The starting design is a 64-residue minibinder that sits against its target, an EVE domain-containing protein from Nocardioides, using its first helix, third helix and C-terminal tail.

Target sequence: MHAVLLTWNPGPDDDYVWSPETWEREVVDAIEANGPVATTWGVGRHVNGIDPGDTAFLYRQGPHGRGIVARGVIRSTPWTAPHWDPERSRRGAATRVVDLELVEAVPLAEAIEVTELEMATPEFPWRKVYSSGRRTPPSVTERLLHLWRLHHDDG

Starting binder: DEEERIMDLRILDQILQLGKARGDDDFVRVYNEFMRTTPEPSFDKFGDFLSERHPEFMDYLRGY

Predicted complex (target, then binder):
């Protein structure tokens, strides 16, 4: 069984659906108060092997930190949408997206950092994930699920 | 996977069209170098190429 690795690269001026400043309120606190947060997320080039019920992990990237910050469940197969960046969609750029429920999330400071991911799953190229929607091999998936339980549920 | 390869090529073309629309002649030159010199081009290979040799253009890959 695979997981779907969804990338999030927020910057200081990033206009993603969540910024570093809104993440805790709009996702972490919202899940605790109201249950899963429904959204859509890009899977770009990935057209196969992503199905409803699949586990997803949200992997924050960028110069301000790399790490897994949330676990979700895929709620659709990929569907075609205009690219979210108006400059690109004005030129006819499209991307593929999935319906997603984020079910568990942590503050950005409590992410499973990339160095810990590399130690637990050295066969996966955590620093060379350039697109959203990459599927993790079954062995990597099993270790991620275990690591997430320890990290998220850790007393 | 042939469908993922086709999608990669479509996305790479969308990225080229963005560079052209911006008038970014340096990016277009770099893109063409990548396509000319890389057997079986793919999105991940372009990511490797840019991150190693032309990191100033990594922003072109955002949103995919």
């Amino acid at each position: 069984m695979h997981a779907v690795l969804l990338t999030w690269n927020p910057g200081p001026d990033d206009d993603y659906v969540w910024s570093p400043e809104t993440w805790e309120r709009e996702v972490v606190d919202a899940i605790e108060a109201n249950g899963p947060v429904a959204t859509t997320w890009g899977v770009g080039r990935h057209v196969n092997g992503i199905d409803p019920g699949d586990t997803a992990f949200l992997y924050r990237q960028g110069p301000h930190g790399r790490g897994i910050v949330a676990r979700g469940v895929i709620r659709s197969t990929p569907w075609t949408a205009p690219h979210w960046d108006p400059e690109r969609s004005r030129r006819g750029a499209a991307t593929r997206v999935v319906d997603l429920e984020l079910v568990e999330a942590v503050p950005l400071a409590e992410a499973i950092e990339v160095t810990e991911l590399e130690m637990a799953t050295p066969e996966f190229p955590w620093r060379k994930v350039y697109s959203s929607g990459r599927r993790t091999p079954p062995s990597v998936t099993e270790r991620l699920l275990h690591l997430w339980r320890l990290h998220h549920d850790d007393g | 996977d042939e469908e993922e390869r086709i999608m990669d090529l479509r996305i790479l073309d969308q990225i080229l069209q963005l560079g052209k629309a911006r008038g970014d002649d340096d990016f277009v030159r770099v893109y063409n170098e990548f396509m000319r010199t890389t057997p079986e081009p793919s999105f991940d290979k372009f990511g490797d190429f840019l991150s190693e040799r032309h990191p100033e253009f990594m922003d072109y890959l955002r949103g995919y």

Nothing here is measured: all structures and outcomes come from computational prediction.

The binder's first helix runs past the target's Arg45, Val47 and Arg96 toward Glu87, Arg88 and Arg91. In the third helix, Asp44 pairs with target Arg45, while Asp48 and Ser51 hydrogen-bond to target Tyr130. The tail reaches the target's Asn9, His83 and Ser132. Each round makes substitutions in the binder and compares the result with the running best, initially this design.

Round 1 tries Gly47Val, which is predicted to diminish binding. The binder's Gly47, in the third helix, only grazes target Tyr130, and with valine there the complex has no reliable pose. There may be little room for a side chain here.

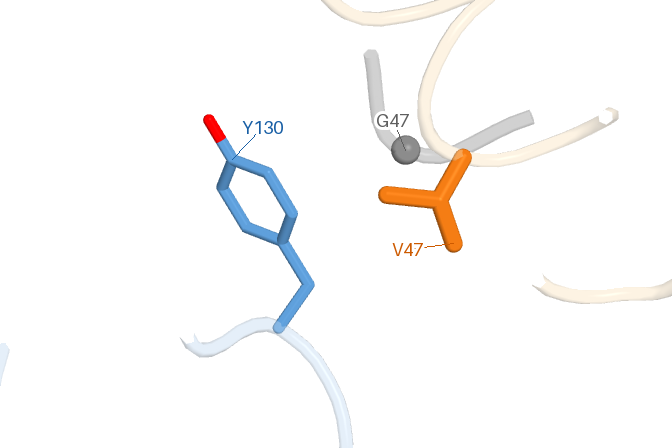
Gly47Val beside target Tyr130; in the close-ups, old side chains are gray, new ones orange and target residues blue. Throughout, dashed lines are the polar contacts of just the one model drawn; the text counts only contacts that most of the models share.

Round 2, Gln14Leu+Leu18Arg in the first helix, gives a poorer predicted binder. Gln14 rests on target Ala93, whereas Leu14 finds no consistent partner. Leu18 lies against target Glu87 and Arg88; Arg18 forms a salt bridge with target Asp85 but puts a positive charge beside Arg88, which may offset that gain. The binder's Asp8 and Ala21 also lose their packing.

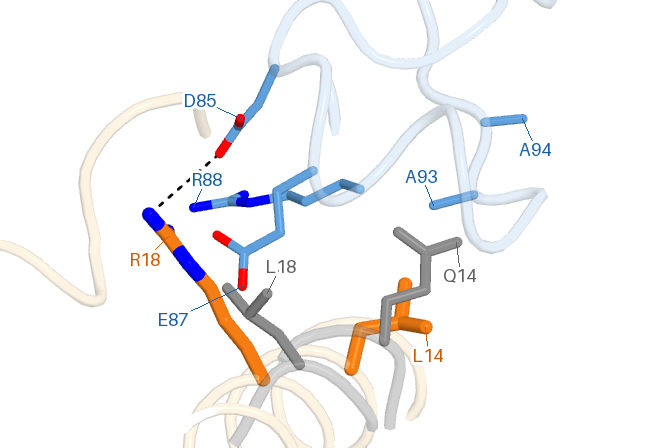
Leu18Arg and Gln14Leu with target Asp85, Glu87, Arg88, Ala93 and Ala94.

In round 3, Glu3Asp+Gln14Glu+Leu18Lys+Asp44Tyr is inferior by the score. The old residues touch the target's Val47, Ala93, Glu87, Arg88 and Arg45, but the variant cannot be placed with confidence. Tyr44 cannot keep the salt bridge to Arg45, and Lys18 could be repelled by Arg88, though neither effect is isolated.

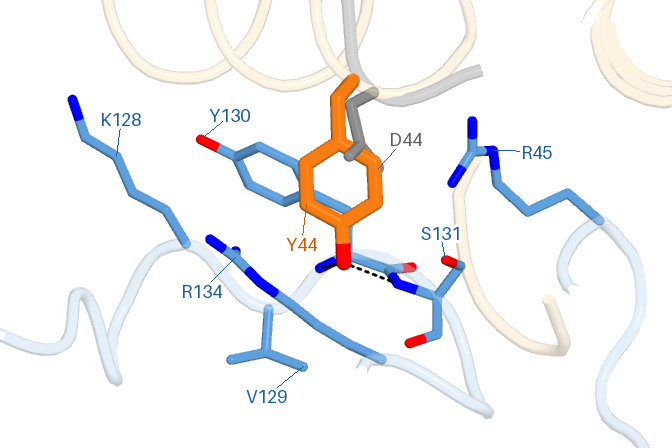
Asp44Tyr with target Arg45, Lys128, Val129, Tyr130, Ser131 and Arg134.

Asp48Phe+Tyr60Asn, in round 4, is predicted to diminish binding sharply, and the pose becomes uncertain. Phenylalanine cannot reproduce the hydrogen bond from Asp48 to target Tyr130. Tyr60 bonds to target Arg88 through its backbone, which asparagine could in principle also do, so position 48 is the more obvious suspect.

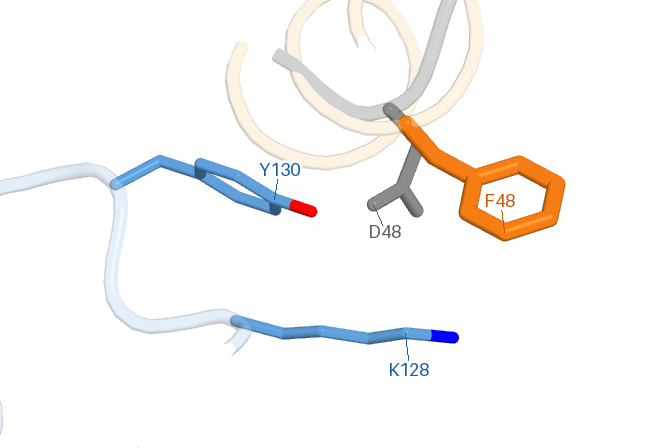
Asp48Phe with target Lys128 and Tyr130.

Round 5 makes Glu4Met+Met7Asp+Ile15Val+Leu18Phe, a poorer predicted binder with no dependable pose. These first-helix substitutions remove the acid paired with target Arg135, shorten the side chain covering target Arg45, Val47 and Arg96, and alter two residues near target Arg88. Their separate costs are unknown.

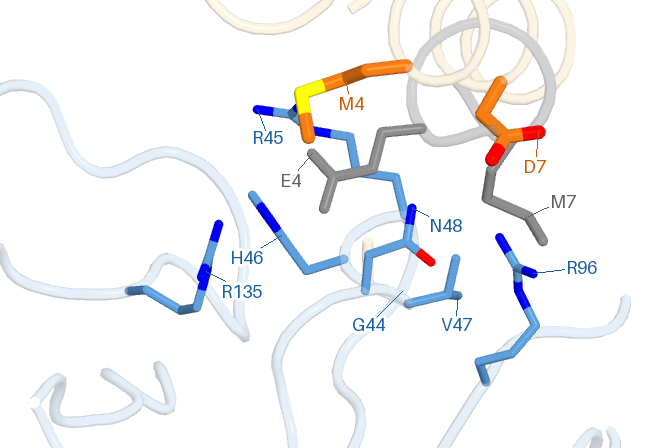
Met7Asp and Glu4Met with target Gly44 to Asn48, Arg96 and Arg135.

Round 6 tries Arg62Pro, which is predicted to boost binding and becomes the running best. In the tail, Arg62 bonds to the backbone of target Asn9 and pairs with target Asp14. Proline gives up both and nestles against the target's His83, Trp84 and Arg88.

The tail rearranges around it. The binder's Leu61 meets target Tyr130, Gly63 bonds to target Gln61, and Tyr64 leaves target His83 and Ser132 for a backbone hydrogen bond with target Gly62. Proline restricts backbone rotation, so it plausibly favors a tail shape that fits this surface.

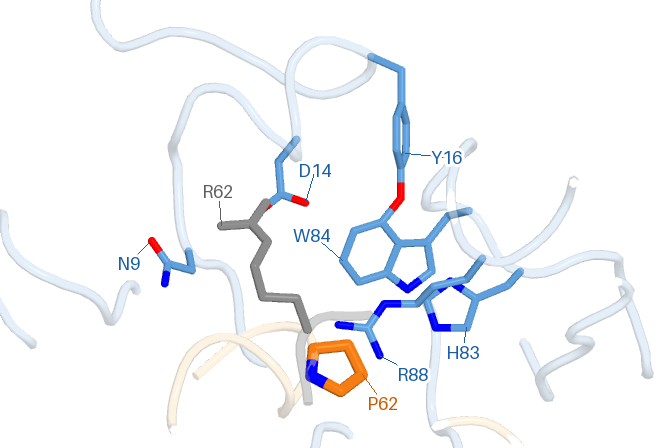
Arg62Pro with target Asn9, Asp14, Tyr16, His83, Trp84 and Arg88.

Gly47Ala, in round 7, is far inferior by the score. The new methyl group does reach target Tyr130, but the binder's Leu61 loses that ring and Pro62 comes off target His83 and Trp84. Together with the valine result, this suggests that even a small side chain crowds the site.

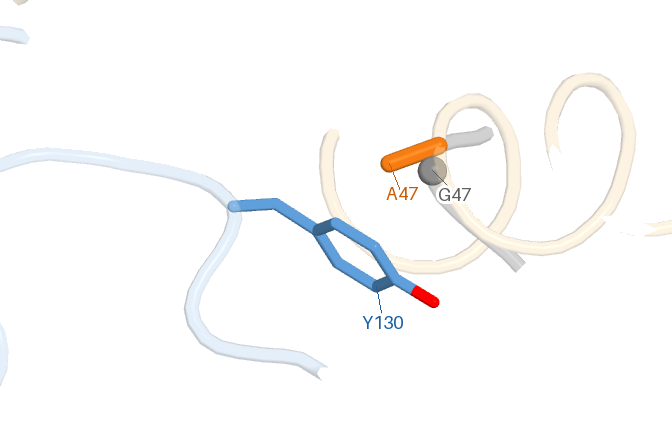
Gly47Ala beside target Tyr130.

Round 8, Ile11Leu+Asp48Ile+Pro62Asn+Tyr64Ile, yields a much poorer predicted binder whose position is unresolved. The change at 11, against target Gly44 and Arg45, is conservative. The others remove the polar group bonding to target Tyr130, the proline, and the aromatic ring lying against target Arg66, Val129 and Tyr130. Any of these could contribute.

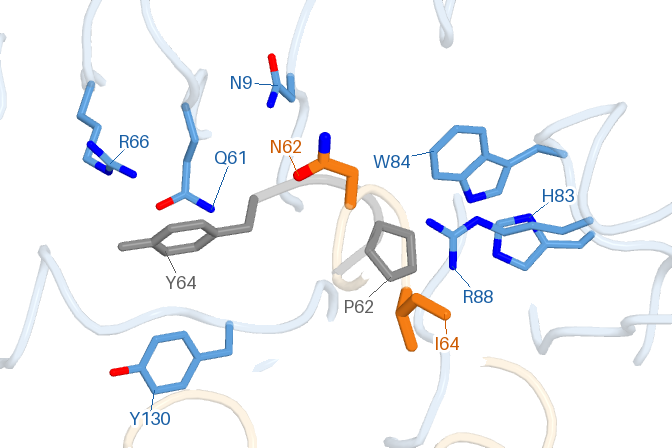
Tyr64Ile and Pro62Asn, laid onto the earlier design's pose, with target Asn9, Gln61, Arg66, His83, Trp84, Arg88 and Tyr130.

In round 9, Ile15Ser+Leu18Phe+Tyr60Val+Pro62Ala is predicted to diminish binding greatly, and no trustworthy pose emerges. All four original residues lie near target Arg88. Losing the proline may loosen the tail, but the other substitutions could matter too.

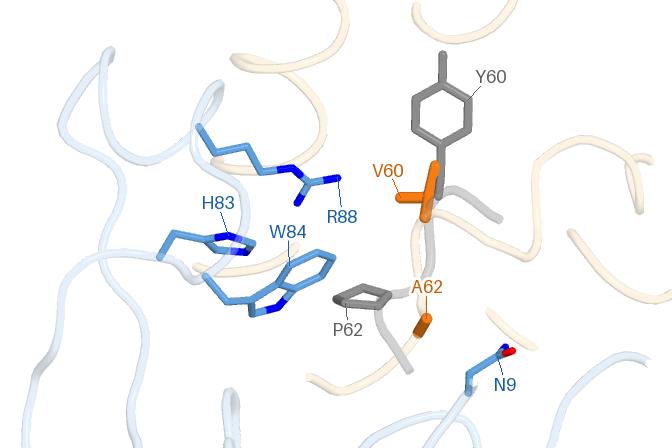
Pro62Ala and Tyr60Val with target Asn9, His83, Trp84 and Arg88.

Round 10 brings Glu3Ala+Met7Val+Gln14Met+Ser51Pro, which is far inferior by the score and has no clear placement. It trims two side chains touching target Val47 and removes the groups that hydrogen-bond to target Ala94 and Tyr130. Proline at 51 might also distort the third helix, since it lacks the backbone NH that helical hydrogen bonding uses.

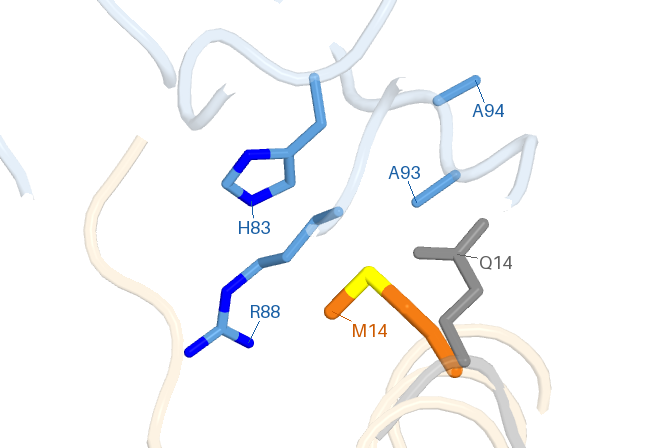
Gln14Met, laid onto the earlier design's pose, with target His83, Arg88, Ala93 and Ala94.

Met7Glu+Gln14Asp, in round 11, leaves predicted binding about the same and is not carried forward. Like methionine, Glu7 lies against target Val47, and it adds packing on target Arg45 and a salt bridge to target Arg96, which the binder's Glu3 now joins. Asp14 still touches target Ala93 but loses the hydrogen bond to the Ala94 backbone. Gains and losses may cancel.

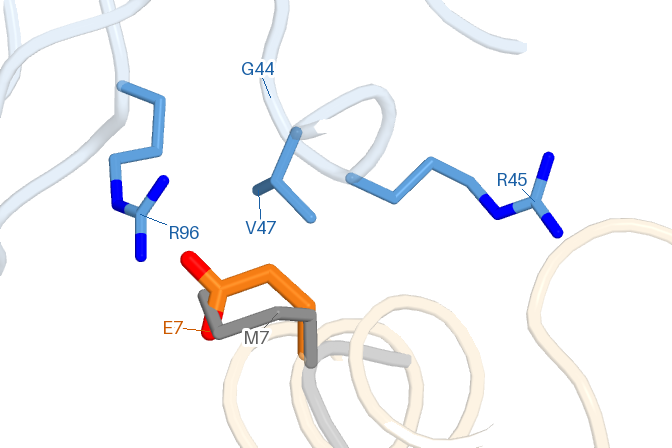
Met7Glu with target Gly44, Arg45, Val47 and Arg96.

Round 12, Ile11Leu+Gln14Asp+Ile15Leu+Gln17Phe, gives a better predicted binder, and all four substitutions enter the running best. Leu11 keeps isoleucine's contacts with target Gly44 and Arg45, while Leu15 has no regular partner. The binder's Asp14 now leaves target Ala93 and Ala94 to pair with target Arg88, as does the neighboring Asp13. Phe17 lies against target Asp85, Glu87 and Arg88, where glutamine made no lasting contact, while the binder's Leu18 and Ala21 lose their packing.

An arginine offers both a charge for acids and a flat surface for a ring, which may explain the gain, although no single substitution can be credited.

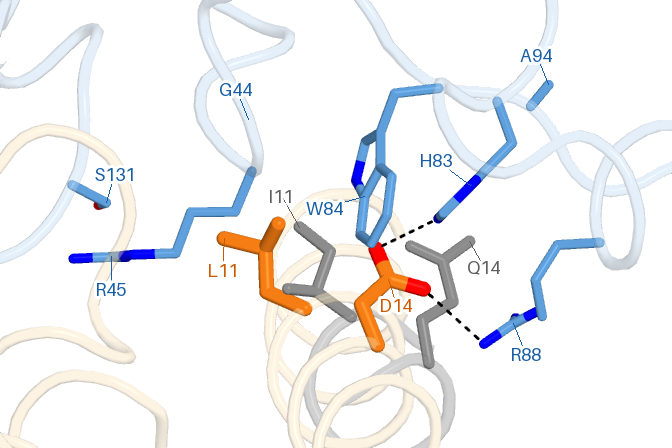
Ile11Leu and Gln14Asp with target Gly44, Arg45, His83, Trp84, Arg88, Ala94 and Ser131.

Round 13 tests Met7Glu+Phe43Leu, which is superior by the score and becomes the running best. Glu7 keeps methionine's packing on target Arg45 and Val47 and adds a salt bridge to target Arg96. In the third helix, Leu43 only brushes target Tyr130 and Ser131, where phenylalanine made firm contact. The binder's Glu4 gains a salt bridge to target Arg45 as Asp44 loses one. Glutamate seems suited to this basic patch, but it brought no net gain in the round 11 combination, so Leu43 or the changed background may matter.

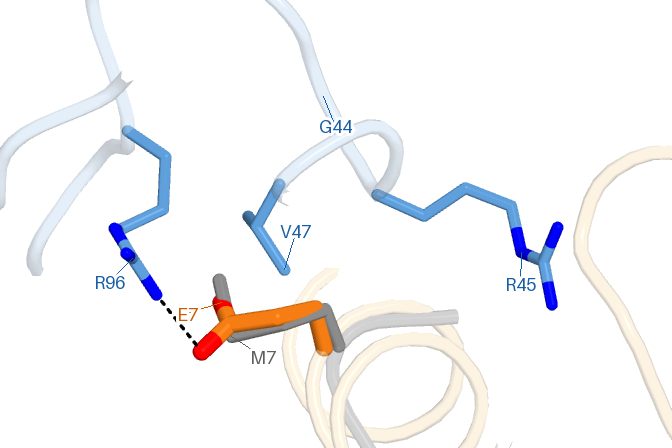
Met7Glu with target Gly44, Arg45, Val47 and Arg96.

Tyr64Glu, in round 14, is predicted to diminish binding severely. The terminal tyrosine lies against target Arg66 and Tyr130 and hydrogen-bonds with target Gly62, Arg66 and Arg127. Glutamate keeps none of this, making only glancing contact with target Thr7, Trp41, Gly42 and Ser132, and the binder's Glu4 loses its salt bridge to Arg45. The ring probably anchors the tail, backbone bonds included.

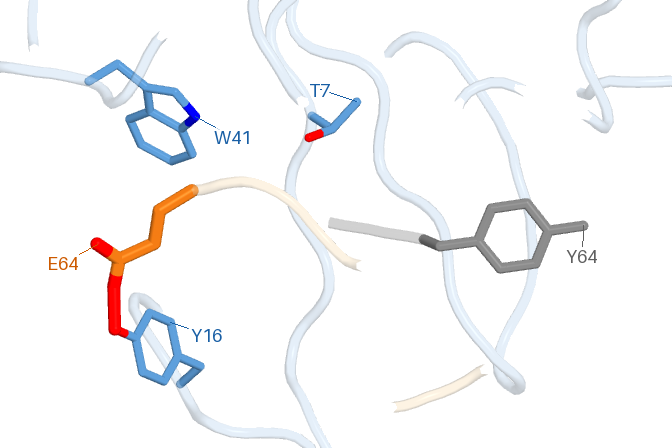
Tyr64Glu, with the old binder laid onto the new pose, near target Thr7, Tyr16 and Trp41.

Round 15 tries Leu18Met, which is about level by the score and is not kept. The side chain trades target Arg88 for Trp84, and the binder's Asp14 gains packing on target His83. One nonpolar contact appears to serve as well as the other.

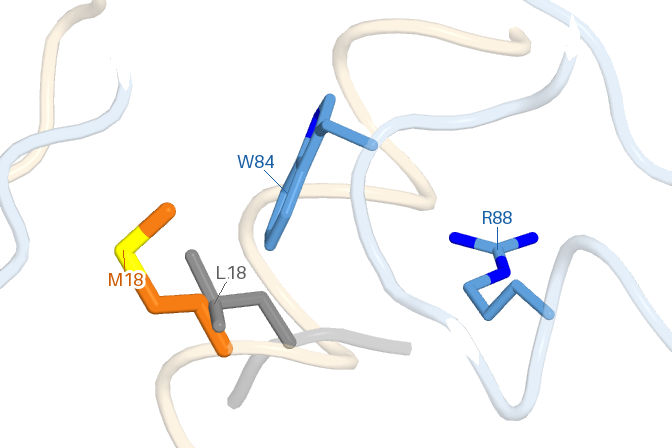
Leu18Met with target Trp84 and Arg88.

In round 16, Arg5Asp+Met58Arg makes a poorer predicted binder. Asp5, in the first helix, forms a salt bridge with target Arg45, which Arg5 scarcely reaches. Arg58, however, gives up methionine's packing on target Tyr130 and finds no stable replacement. That loss may outweigh another acid beside an arginine that already has partners.

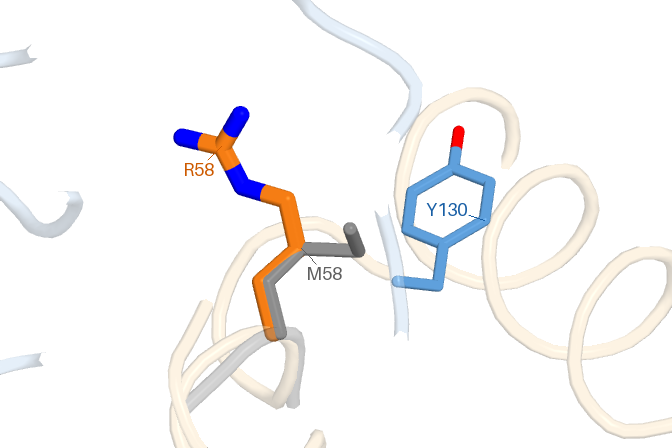
Met58Arg beside target Tyr130.

Round 17, Glu7Asp+Asp14Asn, is far inferior by the score. Asp7 retains the salt bridge to target Arg96, but the shorter side chain no longer packs against it or Val47. Neutral Asn14 touches target Arg88 without the salt bridge or the hydrogen bond to target His83. The binder's Glu4 also lets go of target Arg45, though Asp44 regains it. Both reach and charge may count.

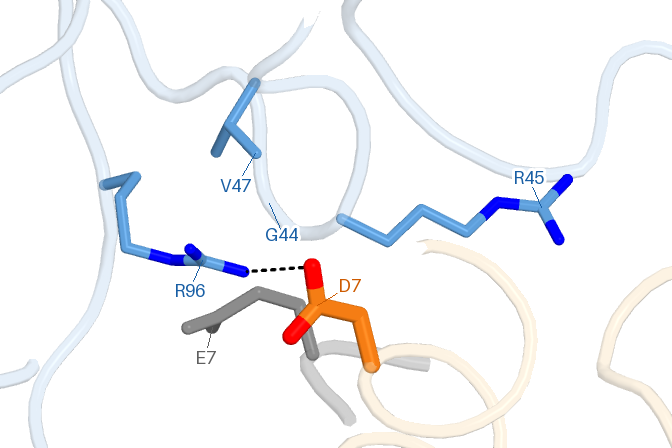
Glu7Asp with target Gly44, Arg45, Val47 and Arg96.

Glu4Gln+Asp8Trp+Asp14Asn+Phe17Asp, in round 18, produces a much poorer predicted binder. Gln4 bonds only to the backbone of target Arg45, and Trp8 merely rests against that arginine, so both salt bridges disappear. Asn14 and Asp17 leave target Arg88 and hardly reach Arg91. The binder's Glu3 also loses its pairing with target Arg96, suggesting that the first helix loosens along its length.

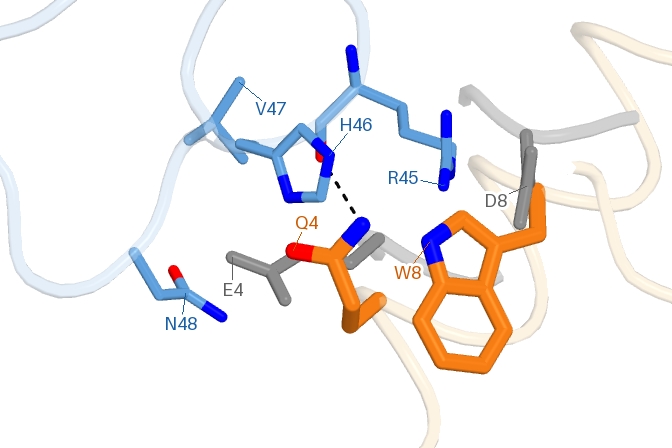
Glu4Gln and Asp8Trp with target Arg45, His46, Val47 and Asn48.

Round 19 makes Glu4Gln+Leu43Phe, which is predicted to diminish binding substantially. Phe43 restores packing on target Arg45, Tyr130 and Ser131, and the binder's Asp44 pairs with Arg45 again. Gln4, however, trades glutamate's salt bridge to Arg45 and its bonds to the target's Val47 and Asn48 backbone for a bond to the Arg45 backbone. As in round 18, the binder's Glu3, Glu7 and Leu11 lose contacts. That shared pattern points toward Gln4, although it is never tested alone.

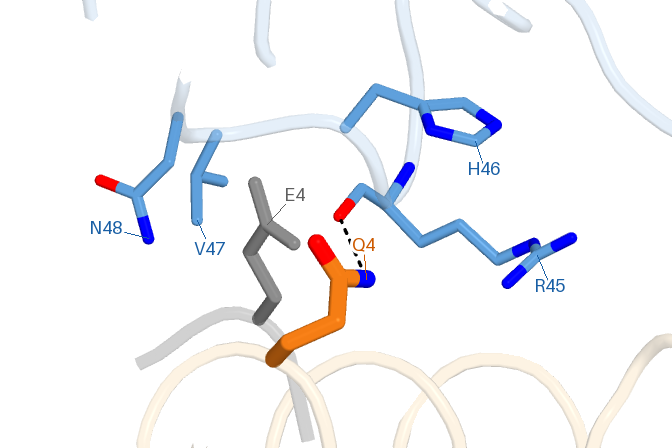
Glu4Gln with target Arg45, His46, Val47 and Asn48.

The overall best is the round 13 design, carrying Met7Glu+Ile11Leu+Gln14Asp+Ile15Leu+Gln17Phe+Phe43Leu+Arg62Pro. It is a far better predicted binder than the start, and its interface is modelled with confidence.

Final binder: DEEERIEDLRLLDDLLFLGKARGDDDFVRVYNEFMRTTPEPSLDKFGDFLSERHPEFMDYLPGY

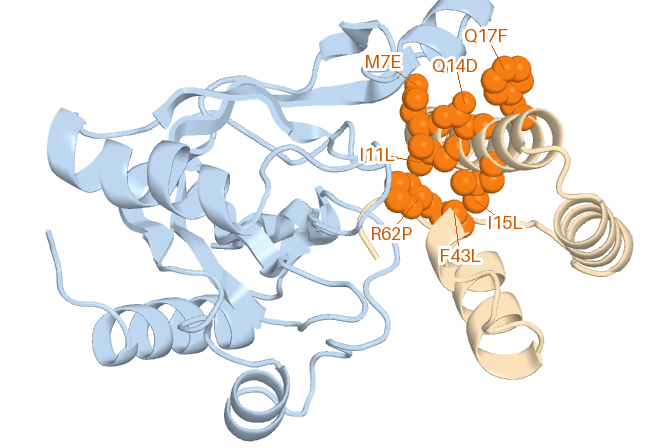
The whole final complex, with the target pale blue, the binder pale orange and side chains that differ from the start as orange spheres.

Against this target, the predictions favor an acidic first helix facing its arginines. Binder Glu4 and Asp8 pair with target Arg45, Glu3 and Glu7 with Arg96, and Asp14 with Arg88. Nonpolar side chains complete that face, with Leu11 on target Gly44 and Arg45, Phe17 on Arg88 and Arg91, and leucine or methionine at 18. These preferences come mostly from combined substitutions, so individual contributions remain uncertain.

Around target Tyr130, the predictions favor glycine at binder position 47, a hydrogen-bonding acid at 48, and nonpolar packing from Met58 and Leu61. Single substitutions give the clearest support to Gly47, to the anchoring Tyr64, and to Pro62, which may act by shaping the tail, since it has no firm target contact in the final model.

The changes to avoid, by these predictions, are adding a side chain at binder position 47, replacing Pro62 or the Tyr64 ring, neutralizing the acids at 4, 8, 14 and 48, shortening Glu7, and putting a positive charge at 18 or 58.